# Designing an antibody Fv against integration host factor subunit alpha

The target, integration host factor subunit alpha from Thermodesulfobacteriota: MTLTKADIVEKVYAAHGRMTRIQAVEAVEAFLRLSKSTLIEGSNLRLSGFGKFNIRDKNPRRGRNPKTGDDLTLDARRVVTFKPSGKLKAKINEGS

The starting Fv: VH: QVQLQQSDAELVKPGASVKISCKASGYTFTDHAMHWVKQKPEQGLEWIGYIDPDDGYTKYNEKFKGKATLTADKSSSTAYMQLNSLTSEDSAVYFCKMAAFYYWGQGTTLTVSS VL: DIVMTQSQKFMSTSLGNRVSVTCKASQNIGDVLAWFQQKPGQSPKTLIYSASRRFSGVPDRFTGSGSGTDFTLTINNVQSEDLAEYFCQQYISRSYTFGGGTKLEIK

Here is the predicted structure of the unmutated complex.
């Protein structure tokens, strides 16, 4: 049971009687666009009651191929980290 | 209203160290990385590095590793840059900058003279 | 590192004219580019982000365009307070490199 972007659009549309389906698409797309740009700008995406997303810039690193023992260069990359809020942690553990 | 207030100009001798401060106000300090930039008249603008004040994560331009050390104090909403083993090449104006491009501090002029 | 090139170091214009400042990236950066204005004796101020979006408080006579490798800052109806140096900066990579700057003079 995977919740997709399309599923979120349909639920937003269904929850608002005055919104067209196109407006729901635009709202979800705007949220995703703002979220990506916020992280790229070096700002944290903090969603109260849910969690905080951060971006990190990693350098290329030397490693080793575990099969051959040869040196590897690990690609430089930007990664996103997520830290759940206390409320989210409590919610996830509530049903156990 | 966002404000980044940097420490006063410094005049120091070669071989010394200096610590430049950048006090932030008007926003949540831990929500944005703090960047540092060097400006020399003939060499333009160079990015030094950033610190995420939330957890202390730092990223440096390779050119400045060993030269610059970035720290942050959440309780005072102040970021710091320490420059070590100063030479005349370190004479410049240094800026703090909120995130990649948001707001700039007023600059701190560093003069290293023999 | 991504090299940002501003091919014109100096530009002169008259009040009310339109001027365009160019910036070229050594590789595709999408639209992840900012423009800054630095007036004499002052710190830089942000004009444009995401290649074309005006930062808060920036007059609408400043416009940005381009994507990929070629970017333009256009100043319409140039005013006397636009006397400044203009820099581009990419913020897609870990190097956060700046262009060399373009000084705008007003005759």
């Amino acid at each position: 049971m995977t919740l997709t972007k399309a599923d979120i659009v349909e639920k937003v549309y269904a929850a608002h009687g005055r919104m067209t389906r196109i407006q729901a698409v635009e709202a979800v797309e705007a949220f995703l666009r703002l979220s990506k740009s916020t992280l790229i700008e070096g700002s944290n995406l903090r969603l109260s009651g849910f969690g905080k997303f951060n971006i990190r810039d990693k350098n290329p690193r030397r490693g080793r191929n575990p099969k051959t023992g040869d040196d590897l260069t690990l690609d430089a990359r930007r990664v996103v980290t997520f830290k759940p809020s206390g409320k989210l942690k409590a919610k996830i553990n509530e049903g156990s | 209203q966002v404000q980044l207030q940097q420490s006063d100009a410094e005049l120091v001798k070669p071989g010394a160290s200096v610590k430049i401060s950048c006090k932030a106000s008007g926003y949540t300090f831990t929500d944005h990385a703090m960047h540092w930039v060097k400006q020399k008249p003939e060499q333009g603008l160079e990015w030094i590095g950033y610190i995420d004040p939330d957890d202390g994560y730092t990223k440096y331009n390779e050119k400045f590793k060993g030269k610059a050390t970035l720290t942050a104090d959440k309780s005072s909403s102040t970021a710091y840059m320490q420059l070590n083993s100063l030479t005349s090449e370190d004479s410049a104006v240094y800026f703090c900058k909120m995130a990649a491009f948001y707001y700039w501090g007023q600059g701190t002029t560093l003069t290293v003279s023999s | 590192d991504i090299v940002m090139t501003q091919s014109q170091k100096f530009m002169s214009t008259s009040l009310g004219n339109r001027v365009s400042v160019t910036c070229k990236a050594s590789q595709n950066i999408g639209d992840v580019l900012a423009w800054f204005q630095q007036k004499p004796g002052q710190s830089p101020k942000t004009l444009i982000y995401s290649a074309s979006r005006r930062f808060s408080g920036v007059p609408d006579r400043f416009t940005g365009s381009g994507s990929g490798t070629d970017f333009t800052l256009t100043i319409n109806n140039v005013q006397s307070e636009d006397l400044a140096e203009y820099f581009c900066q990419q913020y897609i990579s870990r190097s956060y490199t700046f262009g060399g700057g373009t000084k705008l003079e007003i005759k």

The site runs from a helix (S37, T38, I40, E41) through a loop (G42, S43, N44) onto strands carrying R46, K52, N54 to K58 and R78, with N59 in an adjoining loop. All structures here are models, and all outcomes are predictions drawn from them, not measurements.

H: and L: mark the binder's heavy and light chains, each numbered sequentially; residues without a prefix belong to the target. Each trial is made on, and compared with, the template, meaning the best design so far.

## Trial 1: L:R94M

Which way does predicted affinity move with L:R94M? It stays about level, and the template is unchanged.

In CDR-L3, the arginine lies against D57 and A76, while methionine touches only D57. The arginine forms no salt bridge with that aspartate, which may be why its charge is dispensable.

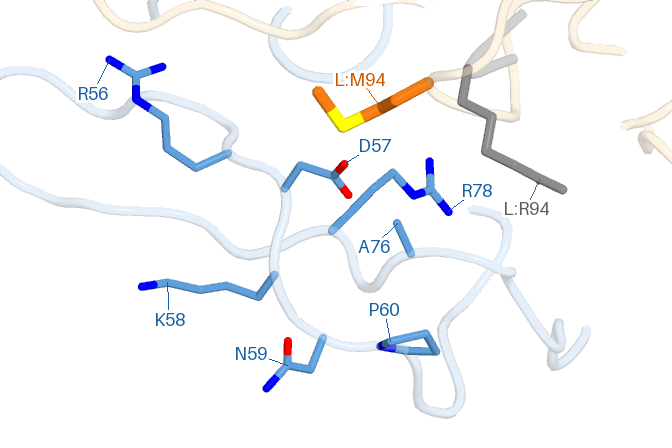
L:R94M near D57 and A76, with the old side chain gray, the new one orange and target residues blue. Only one of the repeated predictions is pictured each time, with dashes for its possible hydrogen bonds; the text goes by what most predictions agree on, which may be fewer bonds.

## Trial 2: H:F101V and L:R94M

Do H:F101V and L:R94M together improve, impair or maintain binding? They are predicted to improve it, and both enter the template.

Valine replaces a bulky CDR-H3 ring yet still rests against E41, and the framework residue L:Y49 now reaches that glutamate too. L:M94 keeps the arginine's contacts with D57 and A76 and adds R77. Since L:R94M alone is neutral, the gain probably depends on the valine, which may let the chains settle more closely around E41.

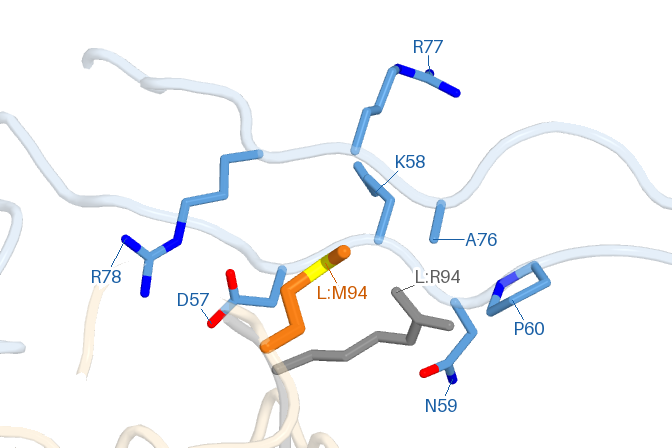
L:R94M beside D57, A76 and R77.

## Trial 3: H:A99G and L:Y96G

Is complex formation favored or disfavored by H:A99G with L:Y96G? It is strongly disfavored in the prediction, so neither is kept.

In the template, H:A99 of CDR-H3 sits against G42, and L:Y96 of CDR-L3 hydrogen-bonds to D57 and R78. The variant has no reliable pose from which to read contacts. Two glycines could leave cavities and loosen both loops, but their effects cannot be separated.

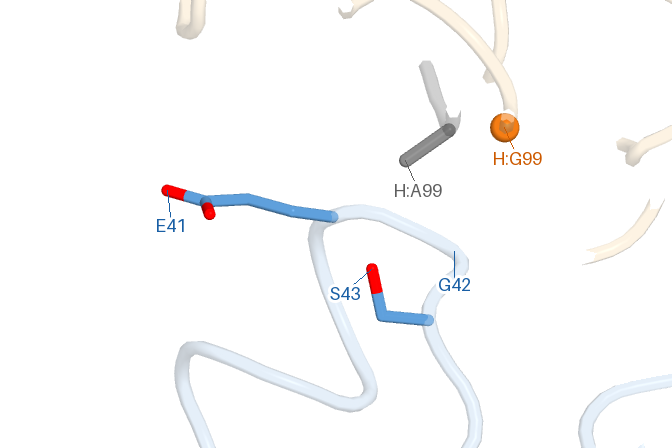
H:A99G near E41, G42 and S43.

## Trial 4: H:D31Y and H:A99H

What do H:D31Y and H:A99H do to computed affinity? They lower it sharply, and the template stands.

H:D31, in CDR-H1, forms a salt bridge with R46 and a backbone hydrogen bond with N44. Tyrosine cannot supply that charge, and histidine may be too large for the alanine's place against G42. Either could be responsible, as the modeled placement is too uncertain to tell.

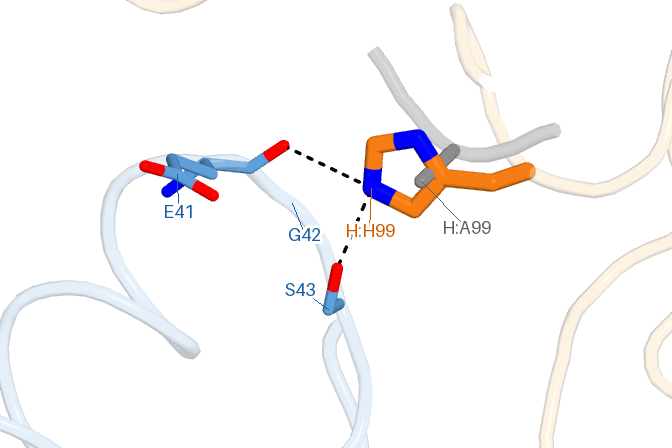
H:A99H beside E41, G42 and S43.

## Trial 5: H:A100T

How would H:A100T alter engagement with the target? It is expected to weaken it, so alanine stays.

This CDR-H3 alanine nestles against E41, and their backbones share a hydrogen bond. Threonine preserves both contacts and adds another bond to the E41 backbone, but H:Y50 loses its bond to the backbone of D57. The larger side chain may shift the fit enough to outweigh its local gain.

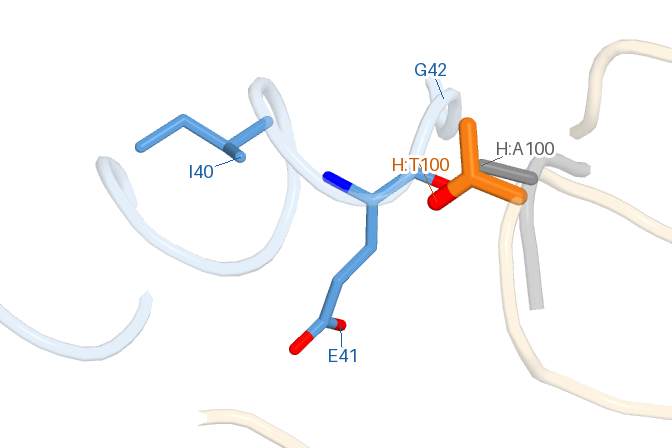
H:A100T next to I40, E41 and G42.

## Trial 6: H:Y50N and L:M94H

Would H:Y50N with L:M94H compromise the binder's hold? Yes, severely, according to the model, and both are dropped.

H:Y50, in CDR-H2, leans on D57 and hydrogen-bonds to both its side chain and its backbone. L:M94 touches D57, A76 and R77. No dependable pose emerges for the variant. Asparagine probably lacks the tyrosine's reach, though the rigid histidine ring may also fit poorly.

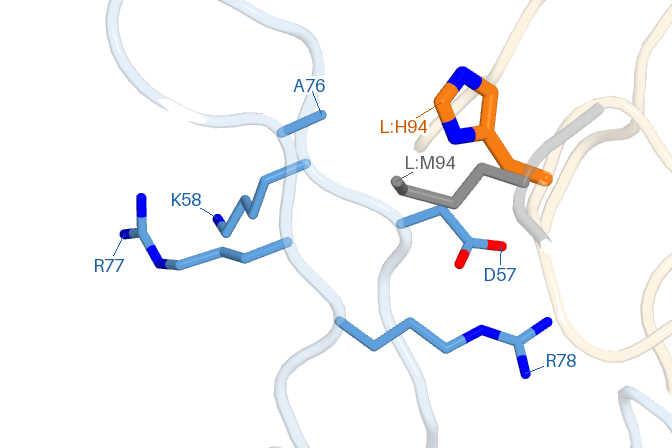
L:M94H near D57, A76 and R77, with the variant laid onto the earlier design's pose.

## Trial 7: H:D31S and L:Y91I

Where does predicted affinity go with H:D31S and L:Y91I? Steeply downward, leaving the template as it is.

Serine gives up the charge that pairs with R46. Isoleucine replaces a CDR-L3 tyrosine that covers I40 and E41 while its backbone bonds to R78. The variant cannot be placed with confidence. Both replacements of H:D31 accompany large losses, suggesting that its charge matters, but neither is tested alone.

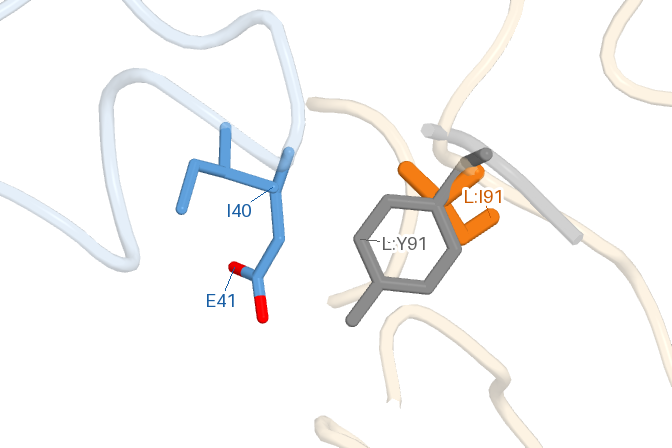
L:Y91I beside I40 and E41.

## Trial 8: H:A33Q

Is H:A33Q likely to improve, impair or maintain binding? The prediction is an improvement, and glutamine joins the template.

The CDR-H1 alanine bonds to G42 backbone to backbone. Glutamine retains that bond and also packs against G42, while H:D31 gains a second salt bridge, to K52. Glycine leaves the target's backbone exposed, and a long, flexible side chain plausibly fills spare room beside it.

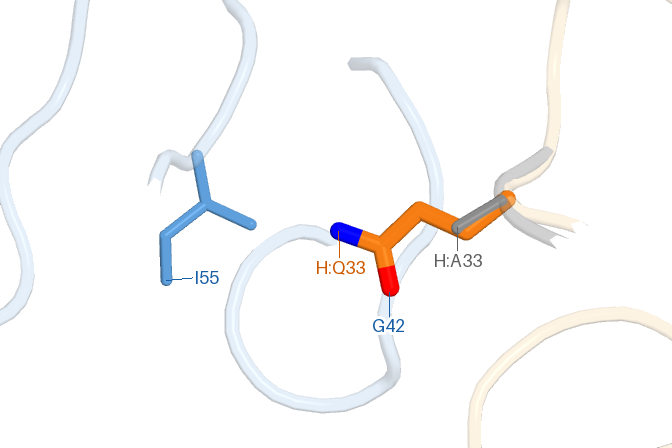
H:A33Q near G42 and I55.

## Trial 9: H:H32N

Does H:H32N favor or disfavor the modeled complex? Neither, so histidine remains.

Both residues hydrogen-bond to S43 from CDR-H1, and asparagine also presses against it. The backbone of H:D31 gains a bond to S43, while H:Y102 trades its own bond there for simple contact. These shifts around the serine appear to cancel.

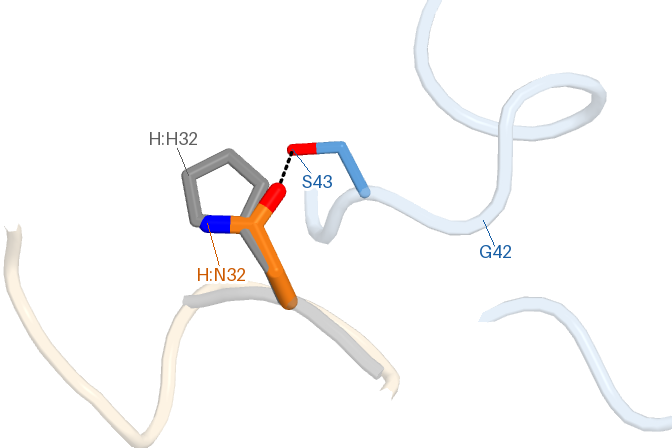
H:H32N beside G42 and S43.

## Trial 10: H:Y102T

What does H:Y102T do to predicted affinity? It lowers it, and the change is discarded.

The CDR-H3 tyrosine lies against E41 and hydrogen-bonds to both E41 and S43. Threonine only grazes E41, and the contacts of H:A99 with G42 and L:Y49 with E41 disappear. A hydroxyl evidently does little here without the ring to carry it out to the target.

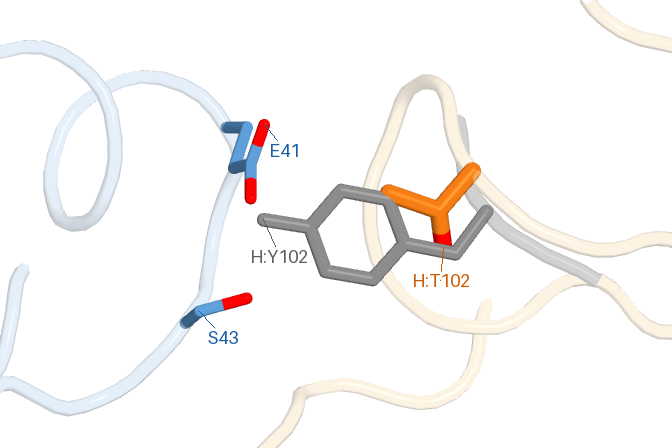
H:Y102T near E41 and S43.

## Trial 11: L:I92Y

How would L:I92Y affect engagement? Computed engagement is essentially unchanged, and isoleucine stays.

The backbone of this CDR-L3 isoleucine hydrogen-bonds to R78, whereas tyrosine merely brushes that residue. H:A99 also slips off G42, and L:M94 off A76. The contacts do not explain why these losses cost so little.

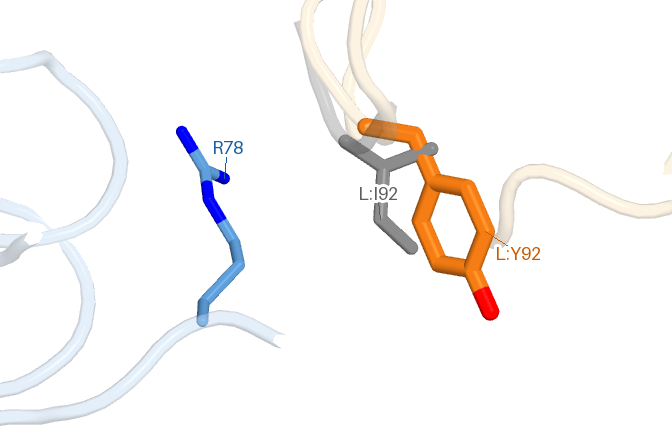
L:I92Y beside R78.

## Trial 12: L:V32T and L:S50P

Would L:V32T and L:S50P compromise the hold? Probably not; it is predicted to stay about the same, and the template does too.

In CDR-L1, valine rests on I40, which the more polar threonine hardly reaches. In CDR-L2, serine skims S37 and E41, and proline makes no lasting contact. H:A99 loses touch with G42, but L:I92 now packs against I40, perhaps compensating for the valine.

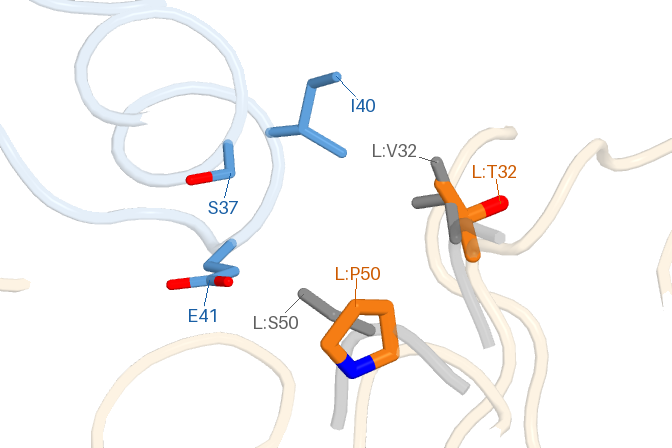
L:V32T and L:S50P near S37, I40 and E41.

## Trial 13: H:Y57R and H:A99Y

In which direction do H:Y57R and H:A99Y move predicted affinity? Far downward, so neither is carried forward.

H:Y57, in CDR-H2, lies along R56 and bonds to the D57 backbone. Arginine there could repel R56, and tyrosine at H:99 could crowd G42, but there is no trustworthy pose to check. Shrinking or enlarging H:A99 coincides with a large loss each time, always alongside another change.

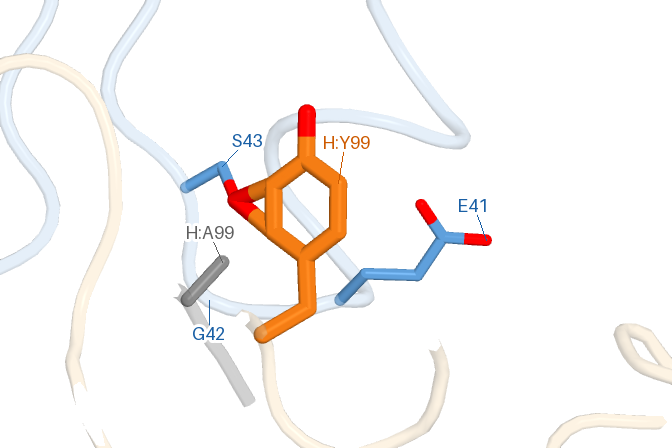
H:A99Y near E41, G42 and S43.

## Trial 14: L:S95P and L:Y96V

Do L:S95P and L:Y96V improve, impair or maintain binding? They are expected to improve it, and both enter the template.

Neither serine nor proline at L:95 makes steady contact with the target. Valine gives up the tyrosine's hydrogen bonds to D57 and R78, and L:M94 leaves A76, while H:D54 gains a bond to N54. These contacts hardly account for the gain; proline may stiffen CDR-L3 in a useful shape. The tyrosine is replaceable in this setting, so the loss in trial 3 need not come from its missing bonds.

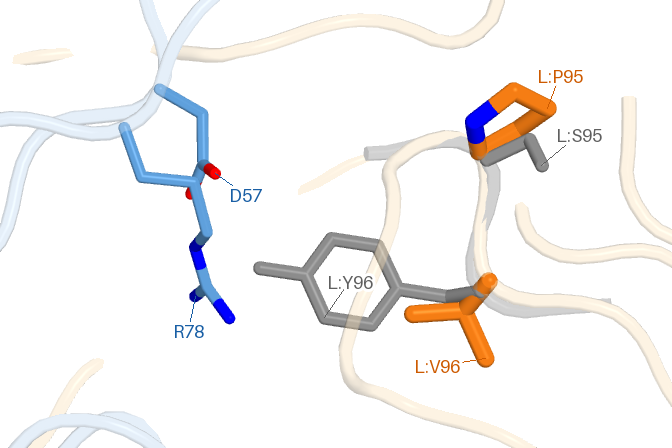
L:Y96V and L:S95P near D57 and R78.

## Trial 15: H:D54K and L:Y49D

Is complex formation favored by H:D54K with L:Y49D? No, the model disfavors it, and the template is retained.

H:D54, in CDR-H2, pairs with K52 and hydrogen-bonds to N54; lysine scarcely meets K52. At L:49, aspartate swaps the ring's packing on E41 for a nearby like charge. H:D52 also loses packing on R56, and H:A99 on G42. New bonds from H:K59 to the K58 backbone and from L:R53 to S37 and E41 apparently cannot offset two mismatched charges.

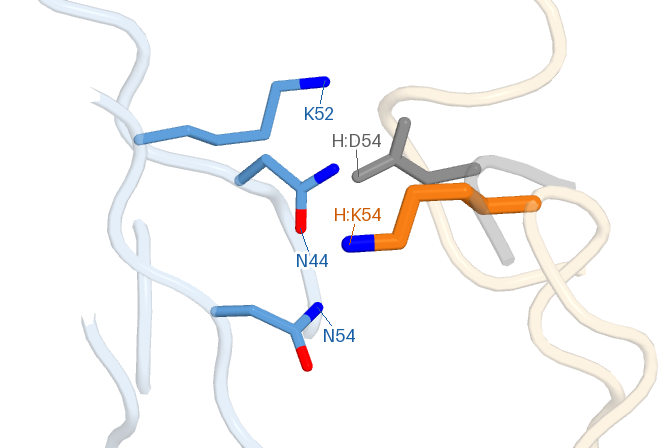
H:D54K near N44, K52 and N54.

## Trial 16: H:A100Y

What does H:A100Y do to computed affinity? It reduces it, so alanine is kept.

Tyrosine maintains the alanine's backbone bond and packing with E41, touches G42, and hydrogen-bonds to D57 and R78, the former partners of L:Y96. Meanwhile H:D54 loses its bond to N54. As with threonine, local contacts grow while a CDR-H2 bond breaks, suggesting that extra bulk here disturbs the wider fit.

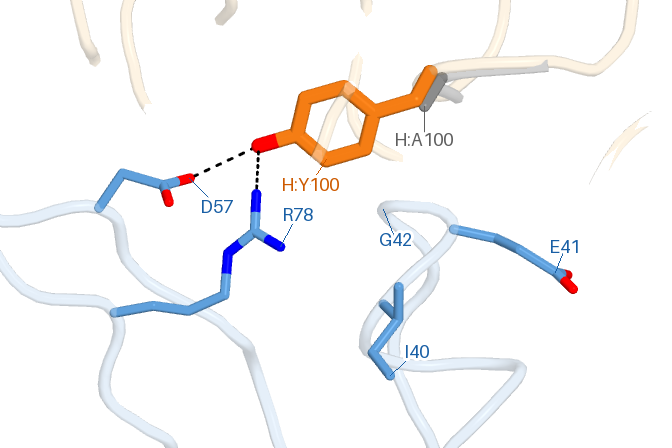
H:A100Y among E41, G42, D57 and R78.

## The resulting design

The best design comes from trial 14 and carries H:A33Q, H:F101V, L:R94M, L:S95P and L:Y96V. It is predicted to bind far better than the starting Fv, with a confidently modeled interface.

Its sequence: VH: QVQLQQSDAELVKPGASVKISCKASGYTFTDHQMHWVKQKPEQGLEWIGYIDPDDGYTKYNEKFKGKATLTADKSSSTAYMQLNSLTSEDSAVYFCKMAAVYYWGQGTTLTVSS VL: DIVMTQSQKFMSTSLGNRVSVTCKASQNIGDVLAWFQQKPGQSPKTLIYSASRRFSGVPDRFTGSGSGTDFTLTINNVQSEDLAEYFCQQYISMPVTFGGGTKLEIK

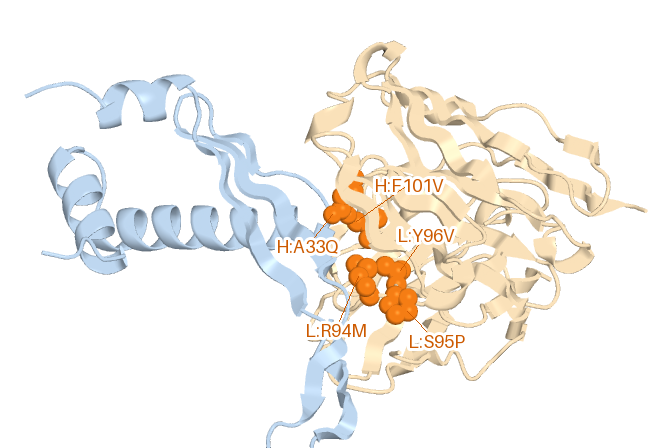
The whole final complex, with the target pale blue, the binder pale orange and side chains that differ from the start as orange spheres.

## What this target wants from a binder

Around E41, G42 and S43, the predictions favor a close fit: backbone hydrogen bonds from H:Q33 and H:A100, glutamine packing at H:33, compact valine at H:101 and the long reach of H:Y102. Histidine or asparagine serves at H:32. Alanine is preferred at H:100 and, on less direct evidence, at H:99.

Along the strands, the favored design sets aspartates at H:31, H:52, H:54 and H:55 against basic R46, K52 and R56. Tyrosines at H:50 and H:57 hold D57 and R56, while L:Y91 and L:Y49 cover the I40 and E41 patch. Support for these residues comes from modeled contacts and paired changes only. CDR-L3 does well with methionine, proline and valine at L:94 to L:96.

The predictions argue against bulk at H:100, a short side chain at H:102, and probably like charges facing K52, R56 or E41. They also caution against chasing extra hydrogen bonds, which can come at the expense of the fit elsewhere.